Client: The target is a bacterial type II toxin-antitoxin toxin of the PemK/MazF family. The site mixes greasy helix and strand surfaces with charged side chains and exposed backbone. How can a nanobody cover the greasy parts without stranding polar groups away from water?

The target sequence: MIQPGEIYMADFGLAGPHPVIVVSREELNRGRYALVVVCTSARFAVRRKLSNCVAQCENILSLDQSQIDLVVGPIGRLDEESLRQVIKAIGYVIKSNCTPL

The starting nanobody: QVQLVESGGGLVQAGDSLTLSCAASGRTSSINLIGWFRQHPGKEREFVASIEWSDGERYYADSVKGRFTISRDDVKNMVYLQMNSLKPEDTAVYYCAALVLEFYGFYFALPFYWGQGTQVTVSS

Predicted starting complex, target first:
């Protein structure tokens, strides 16, 4: 079963495989979907981070676990402090005044 | 920025061993995960092996388990892939890759940095 902080390859069809980091808690991961952050190439990420403060929210997806390569299994894991900081940053973006809606 | 430079590729015969090296430079303290991917002709890059930067946990694709070993030298910022019992199906361009976690105030980025690649060719 996938766990928070684990890094997997995921299949995005024509866009090809990309690494994703699981950010949803274990209880949610027992279902069909998981919340993930998609890892992008450094060249693309650098351009996006310079343009606006919500760019990284676009990398957060509810992903069908059938798209996750569970046969290969995890290719890595964030340490607990890094995962905690990522989750905290997601929380701040959701509650932030950075982008008035 | 992180720069990754691979070396050690070449032409070998089936059953041979080969060691790839990856030199990491730049903001290496921000690396979370580093490892190797490979790309067969006409196919997408696939995962080979990785090592966590902080605690050294290692991960392997099933196709290379027992044959390949990933290791690192923290002092030199080097990552190694020891490839034993090579098969023709291991023929590919091998890329070093690093996942970096970057925070910018209230947002974050998860860039994956890639090296230029090194060719490994295993003849039968």
């Amino acid at each position: 079963m996938i766990q928070p902080g684990e890094i997997y390859m995921a299949d995005f069809g024509l866009a090809g495989p990309h690494p994703v980091i699981v950010v949803s808690r274990e209880e949610l991961n027992r279902g069909r979907y998981a919340l993930v952050v998609v890892c992008t190439s450094a060249r693309f990420a650098v351009r996006r981070k310079l343009s606006n403060c919500v760019a990284q929210c676009e990398n957060i997806l509810s992903l069908d676990q059938s798209q996750i390569d569970l046969v290969v299994g995890p290719i890595g894991r964030l340490d607990e402090e890094s995962l905690r900081q990522v989750i905290k940053a997601i929380g701040y973006v959701i509650k932030s005044n950075c982008t008035p809606l | 920025q992180v720069q990754l430079v691979e070396s050690g590729g070449g032409l070998v015969q089936a059953g041979d061993s080969l060691t790839l090296s990856c030199a990491a430079s730049g903001r290496t303290s921000s690396i979370n995960l580093i490892g190797w991917f490979r790309q067969h002709p006409g196919k997408e890059r696939e995962f080979v092996a990785s090592i966590e930067w902080s605690d050294g946990e290692r991960y392997y694709a099933d196709s290379v388990k027992g044959r390949f070993t990933i290791s690192r030298d923290d002092v030199k910022n080097m990552v190694y892939l020891q490839m034993n019992s090579l098969k023709p199906e291991d023929t590919a361009v091998y890329y070093c890759a690093a996942l970096v976690l970057e925070f910018y105030g209230f947002y974050f980025a998860l860039p994956f940095y890639w090296g230029q690649g090194t060719q490994v060719t295993v003849s039968s």

Consultant: That depends on which side chain goes where. Every structure and binding effect here is computed, with nothing measured. Numbering runs sequentially along each chain, with no antibody scheme. All edits are to the binder, and each round is compared with the working design, the best so far.

Client: Round one has L to F at position 33, in CDR1, and L to H at position 101, in CDR3. What happens?

Consultant: The pair is predicted to be very harmful, so the start remains the working design. L33 lies against target G76, and L101 against the target helix at S82 and V86. With the edits, no reliable binding arrangement emerges. A bulkier ring may crowd the strand, or histidine may be too polar beside valine, but the two cannot be separated.

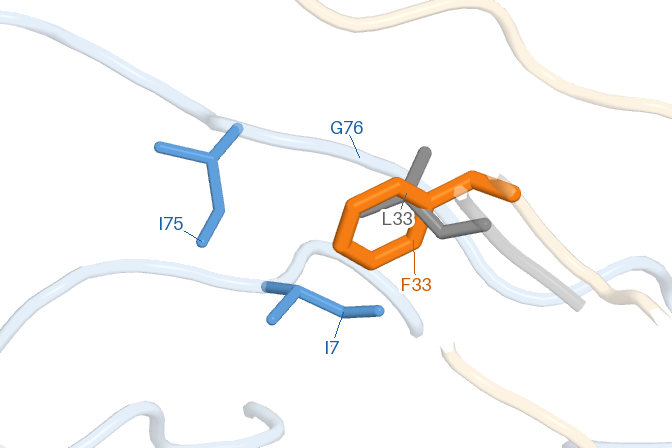
L to F at position 33 near target I7, I75 and G76, with the old side chain gray, the new one orange and target residues blue. Each close-up shows one of several predicted models, with close polar atoms joined by dashes; the text counts only contacts that most of the models share.

Client: What about F to H at position 106, in CDR3?

Consultant: It is superior by the score and is carried forward. F106 touches target C53, Y92 and C98, while histidine keeps only Y92. However, binder Y107 gains target Y92 and V93, and binder L33 gains target I75. A smaller, more polar ring may let its neighbour settle against the helix.

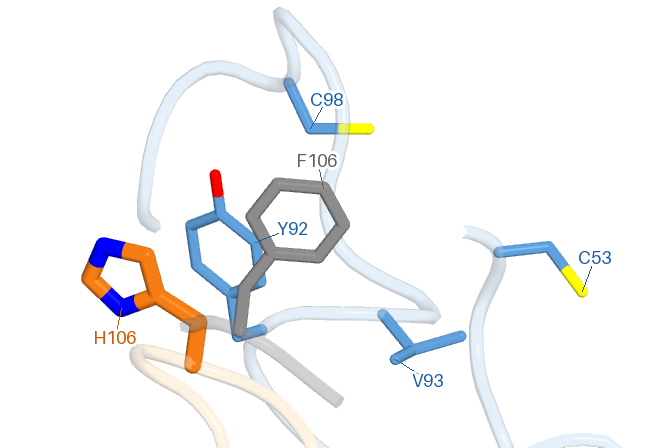
F to H at position 106, with target C53, Y92, V93 and C98.

Client: And P to D at position 111, further along that loop?

Consultant: This is predicted to be helpful, and it joins the working design. Proline rests on target A42 and A45, whereas aspartate hydrogen-bonds to target T40 and forms a salt bridge with target R48. Binder L110 also gains a backbone hydrogen bond to T40. The gain may come from these polar contacts or from freeing the backbone of proline's constraint.

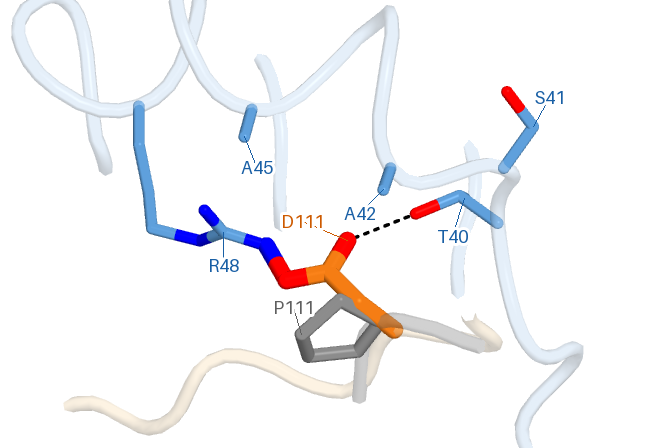
P to D at position 111, with target T40, A42, A45 and R48.

Client: How does Y to F at position 104, also in CDR3, fare?

Consultant: It is predicted to be harmless, but brings no gain and is not kept. Tyrosine only grazes target R48, and phenylalanine has no lasting contact, so the hydroxyl seems to contribute little.

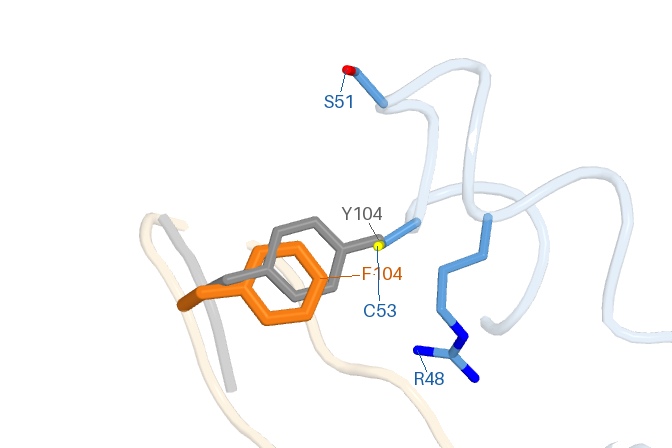
Y to F at position 104, with target R48, S51 and C53.

Client: Suppose we take E to N at position 52, in CDR2, with Y to D at position 104?

Consultant: That version is inferior by the score and is dropped. E52 packs against target R77, pairs with its charge and hydrogen-bonds to its backbone. Asparagine keeps only the backbone bond, and D104 finds no steady partner. The binder shifts, with F103 losing target V86, and H106 and Y107 losing target Y92. Either edit could be responsible.

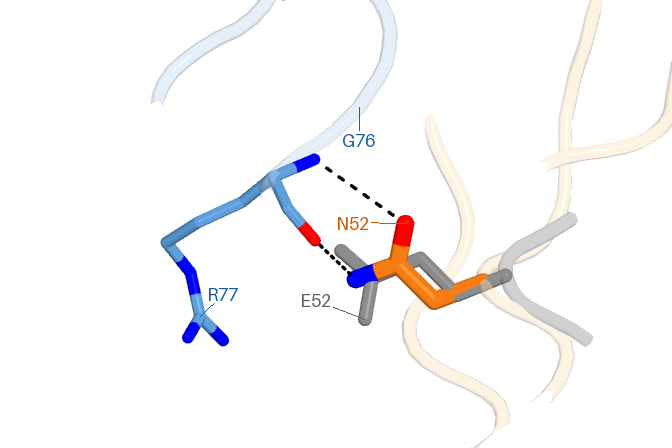
E to N at position 52, with target G76 and R77.

Client: What of E to V at position 52 with D to I at position 55, both in CDR2?

Consultant: Together they are predicted to be helpful, and both are kept. The two acids give up their salt bridges to target R77. V52 merely brushes target G76 and R77, and I55 brushes target R77 and D79. Meanwhile binder E57 packs against R77, binder S54 hydrogen-bonds to D79, and binder L33 reaches target I7. Thinning a cluster of acids may ease the approach to the acidic D79. It also suggests that the lost salt bridge alone does not explain the previous round.

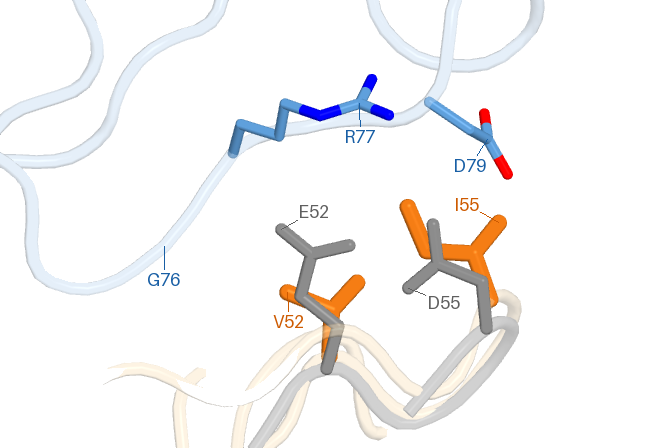
E to V at position 52 and D to I at position 55, with target G76, R77 and D79.

Client: Back in CDR3, what do L to P at position 99 and F to M at position 108 do?

Consultant: The result is far inferior by the score, and both are discarded. L99 covers target I7 and C39, while F108 sits among target V37, C57, V86, A89 and I90. The edited binder has no dependable placement. Proline may distort the base of the loop, and flexible methionine may fill the greasy pocket less well than a flat ring.

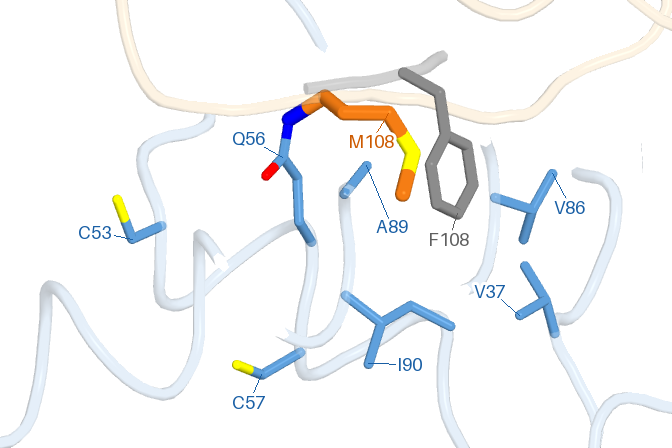
F to M at position 108, with target V37, C57, V86, A89 and I90.

Client: And F to L at position 103, in the same loop?

Consultant: The score is about level, so phenylalanine stays. It spans target S82, Q85 and V86, while leucine reaches only Q85. Binder F108 picks up target Q56, and binder Y104 loses target C53. An aromatic ring appears optional on this part of the helix.

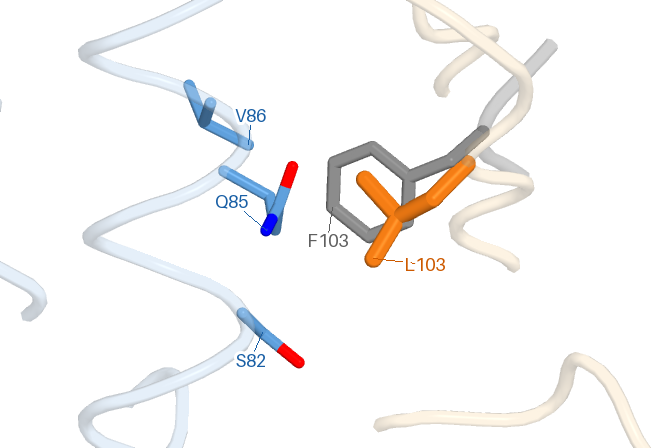
F to L at position 103, with target S82, Q85 and V86.

Client: What comes of D to W at position 111?

Consultant: The edit is predicted to be harmless, though no improvement, and aspartate remains. Tryptophan trades the salt bridge with target R48 for packing on target T40, and binder Y107 loses target V54 and C57. Since such different residues do equally well, the earlier gain here may owe more to removing proline than to adding charge.

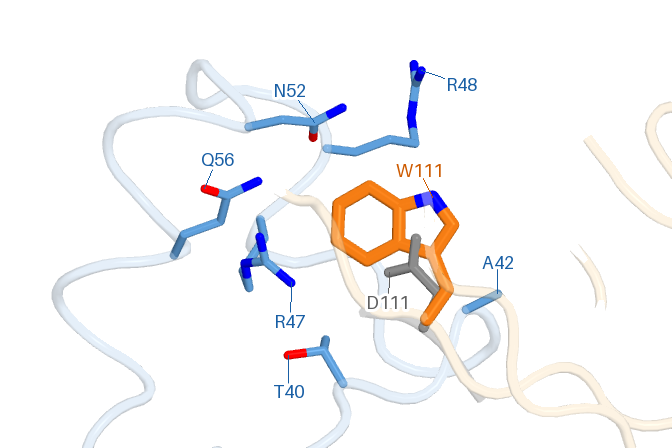
D to W at position 111, with target T40, A42, R47 and R48.

Client: Now take F to K at position 108, F to N at position 112 and Y to Q at position 113, all in CDR3.

Consultant: These are predicted to be severely harmful and are rejected. Besides F108 in its pocket, the working design has F112 against target P19, with a backbone hydrogen bond to target T40, and Y113 against target A42. Once all three rings become polar side chains, no convincing complex forms. Burying lysine's charge is a plausible cost, but its share is unknown.

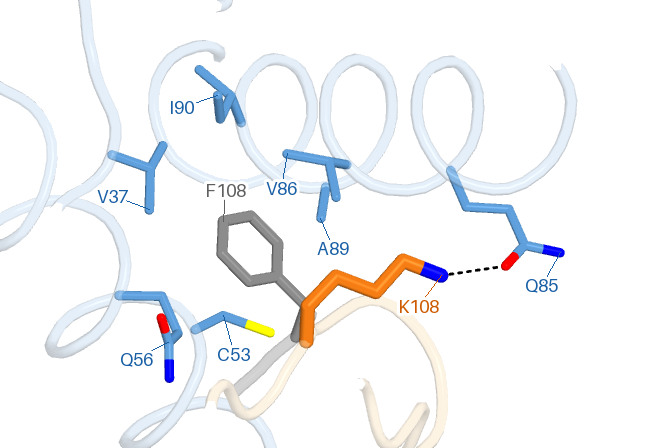
F to K at position 108, with target V37, V86, A89 and I90.

Client: How about S to F at position 29, in CDR1?

Consultant: It makes no real difference to the score and is left out. Neither residue holds a contact with the target, so the added greasy surface apparently has nothing to cover.

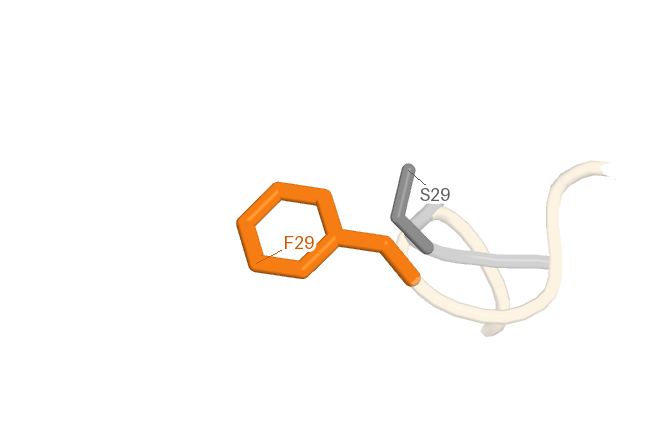
S to F at position 29, with no target residue close enough to draw.

Client: What about E to V at position 102, A to S at position 109 and L to V at position 110, in CDR3?

Consultant: The trio is superior by the score and enters the working design. Position 102 has no steady contact either way. Serine gives up alanine's contact with target Q56, and V110 keeps target C39 but loses leucine's reach to target I21 and V37. Binder Y107 now packs against Q56, and binder F108 forms a backbone hydrogen bond to it. The loop may be seated better, though no single edit can take the credit.

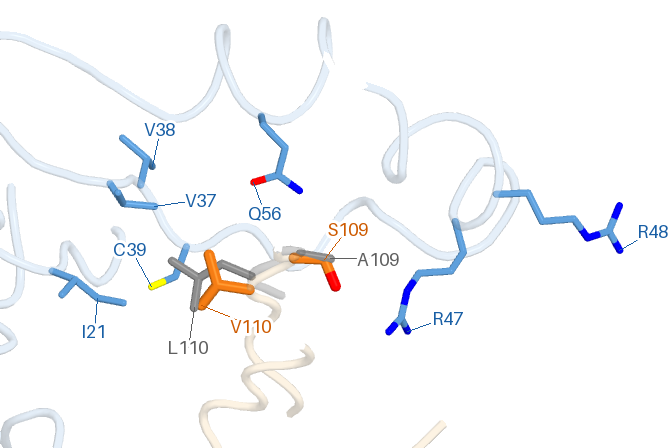
L to V at position 110 and A to S at position 109, with target I21, V37, C39 and Q56.

Client: And V to W at position 102 with F to P at position 112?

Consultant: This pair is predicted to be harmful and is not adopted. W102 finds no stable partner. Proline touches target C39, T40 and S41, but loses phenylalanine's packing on target P19 and the backbone bond to T40. Binder Y107 and F108 also lose the contacts just gained with target Q56. Proline has no amide hydrogen to donate, which makes it the likelier culprit, although it is not tested alone.

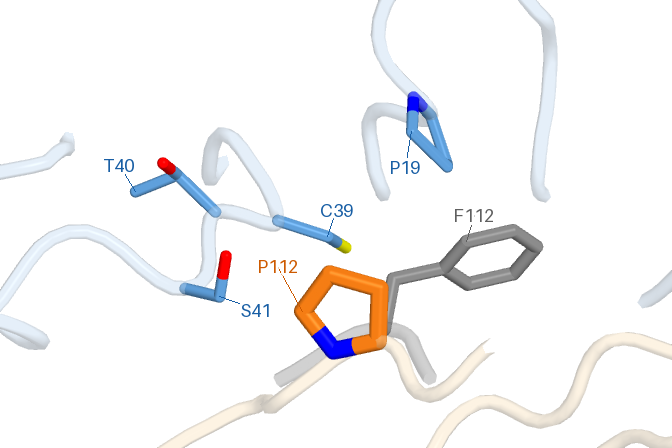
F to P at position 112, with target P19, C39, T40 and S41.

Client: What follows from S to G at position 54, I to P at position 55 and D to E at position 111?

Consultant: By the score they are inferior, so the working design stands. Glycine cannot make serine's hydrogen bond to target D79, and proline loses isoleucine's light touch on target R77 and D79. D111 now only skims target T40 and R43, and glutamate skims just T40. Given that position 111 tolerates tryptophan, the CDR2 edits seem the more probable cause.

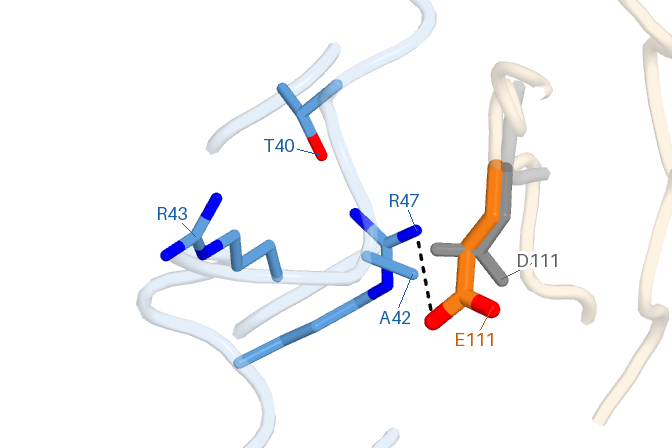
D to E at position 111, with target T40, A42, R43 and R47.

Client: What does F to T at position 108 do alone?

Consultant: It is predicted to be harmful, and phenylalanine is retained. The ring contacts target V37, Q56, V86, A89 and I90, whereas threonine reaches only target C57. The backbone bond to Q56 disappears, and binder F103 and Y107 lose contacts too. A small polar side chain probably leaves the pocket underfilled and the neighbouring residues less supported.

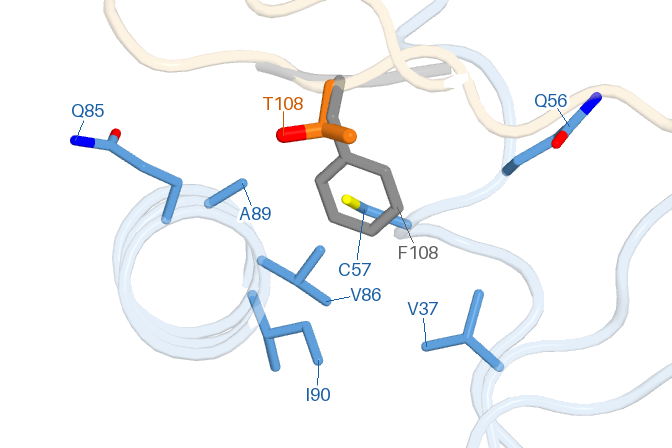
F to T at position 108, with target V37, Q56, C57, V86, A89 and I90.

Client: And N to I at position 32, in CDR1, with V to E at position 102 and S to A at position 109?

Consultant: The combination is inferior by the score and is set aside. N32 lightly touches target I7, R77, L78, D79 and S82, and isoleucine keeps only I7 and L78. E102 has no steady contact, and A109 grazes target Q56. Binder V110 gains a backbone bond to Q56, but Y107 loses its packing there and F108 its bond. Reverting positions 102 and 109 may undo the loop's earlier fit, though the edit at 32 clouds that reading.

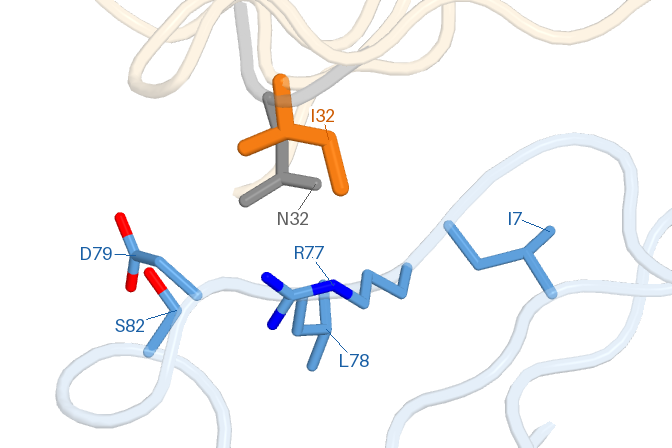
N to I at position 32, with target I7, R77, L78, D79 and S82.

Client: How does F to D at position 103 turn out?

Consultant: The prediction is that it is harmful, so it is not kept. Aspartate holds none of the ring's contacts with target S82, Q85 and V86. The binder moves, with L33 losing target I75 and H106 losing target Y92, although binder N32 gains a hydrogen bond to S82. Since leucine is tolerated, this position seems to need a nonpolar side chain.

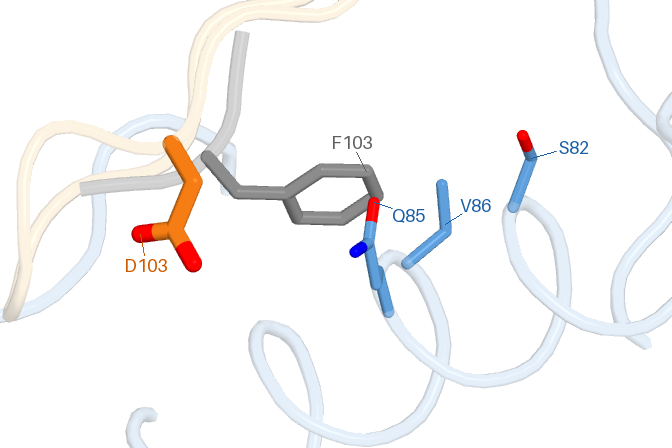
F to D at position 103, with target S82, Q85 and V86.

Client: Which design is best overall?

Consultant: The one from round twelve, which is far superior to the start by the score and has a confidently predicted interface. It carries V52, I55, V102, H106, S109, V110 and D111.

Its sequence: QVQLVESGGGLVQAGDSLTLSCAASGRTSSINLIGWFRQHPGKEREFVASIVWSIGERYYADSVKGRFTISRDDVKNMVYLQMNSLKPEDTAVYYCAALVLVFYGHYFSVDFYWGQGTQVTVSS

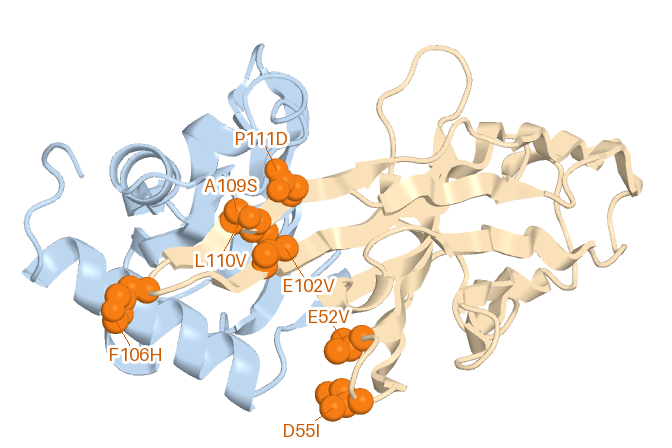
The whole final complex, with the target pale blue, the binder pale orange and side chains that differ from the start as orange spheres.

Client: So what does this target want from a binder?

Consultant: The predictions favor a largely hydrophobic CDR3, anchored by a large nonpolar ring at binder position 108 among target V37, V86, A89 and I90. Position 103 suits phenylalanine or leucine against the same helix. Histidine is preferred to phenylalanine at 106, where it joins Y107 against target Y92. Binder L33, L99 and L101 add greasy contacts, as do framework F37 and F47 on target M9 and I75, though none is tested alone.

Around that core, the favored design has hydrogen bonds from the backbones of binder F108 and F112 to target Q56 and T40, and from binder S54 to target D79. Binder E57 pairs with target R77, and the uncharged pair at 52 and 55 is preferred to the original acids. Positions 29 and 111 tolerate large rings without benefit.

The predictions argue against charge at 103 and small polar residues at 108. They also discourage proline at 111 and, less certainly because other edits accompany it, at 55, 99 and 112.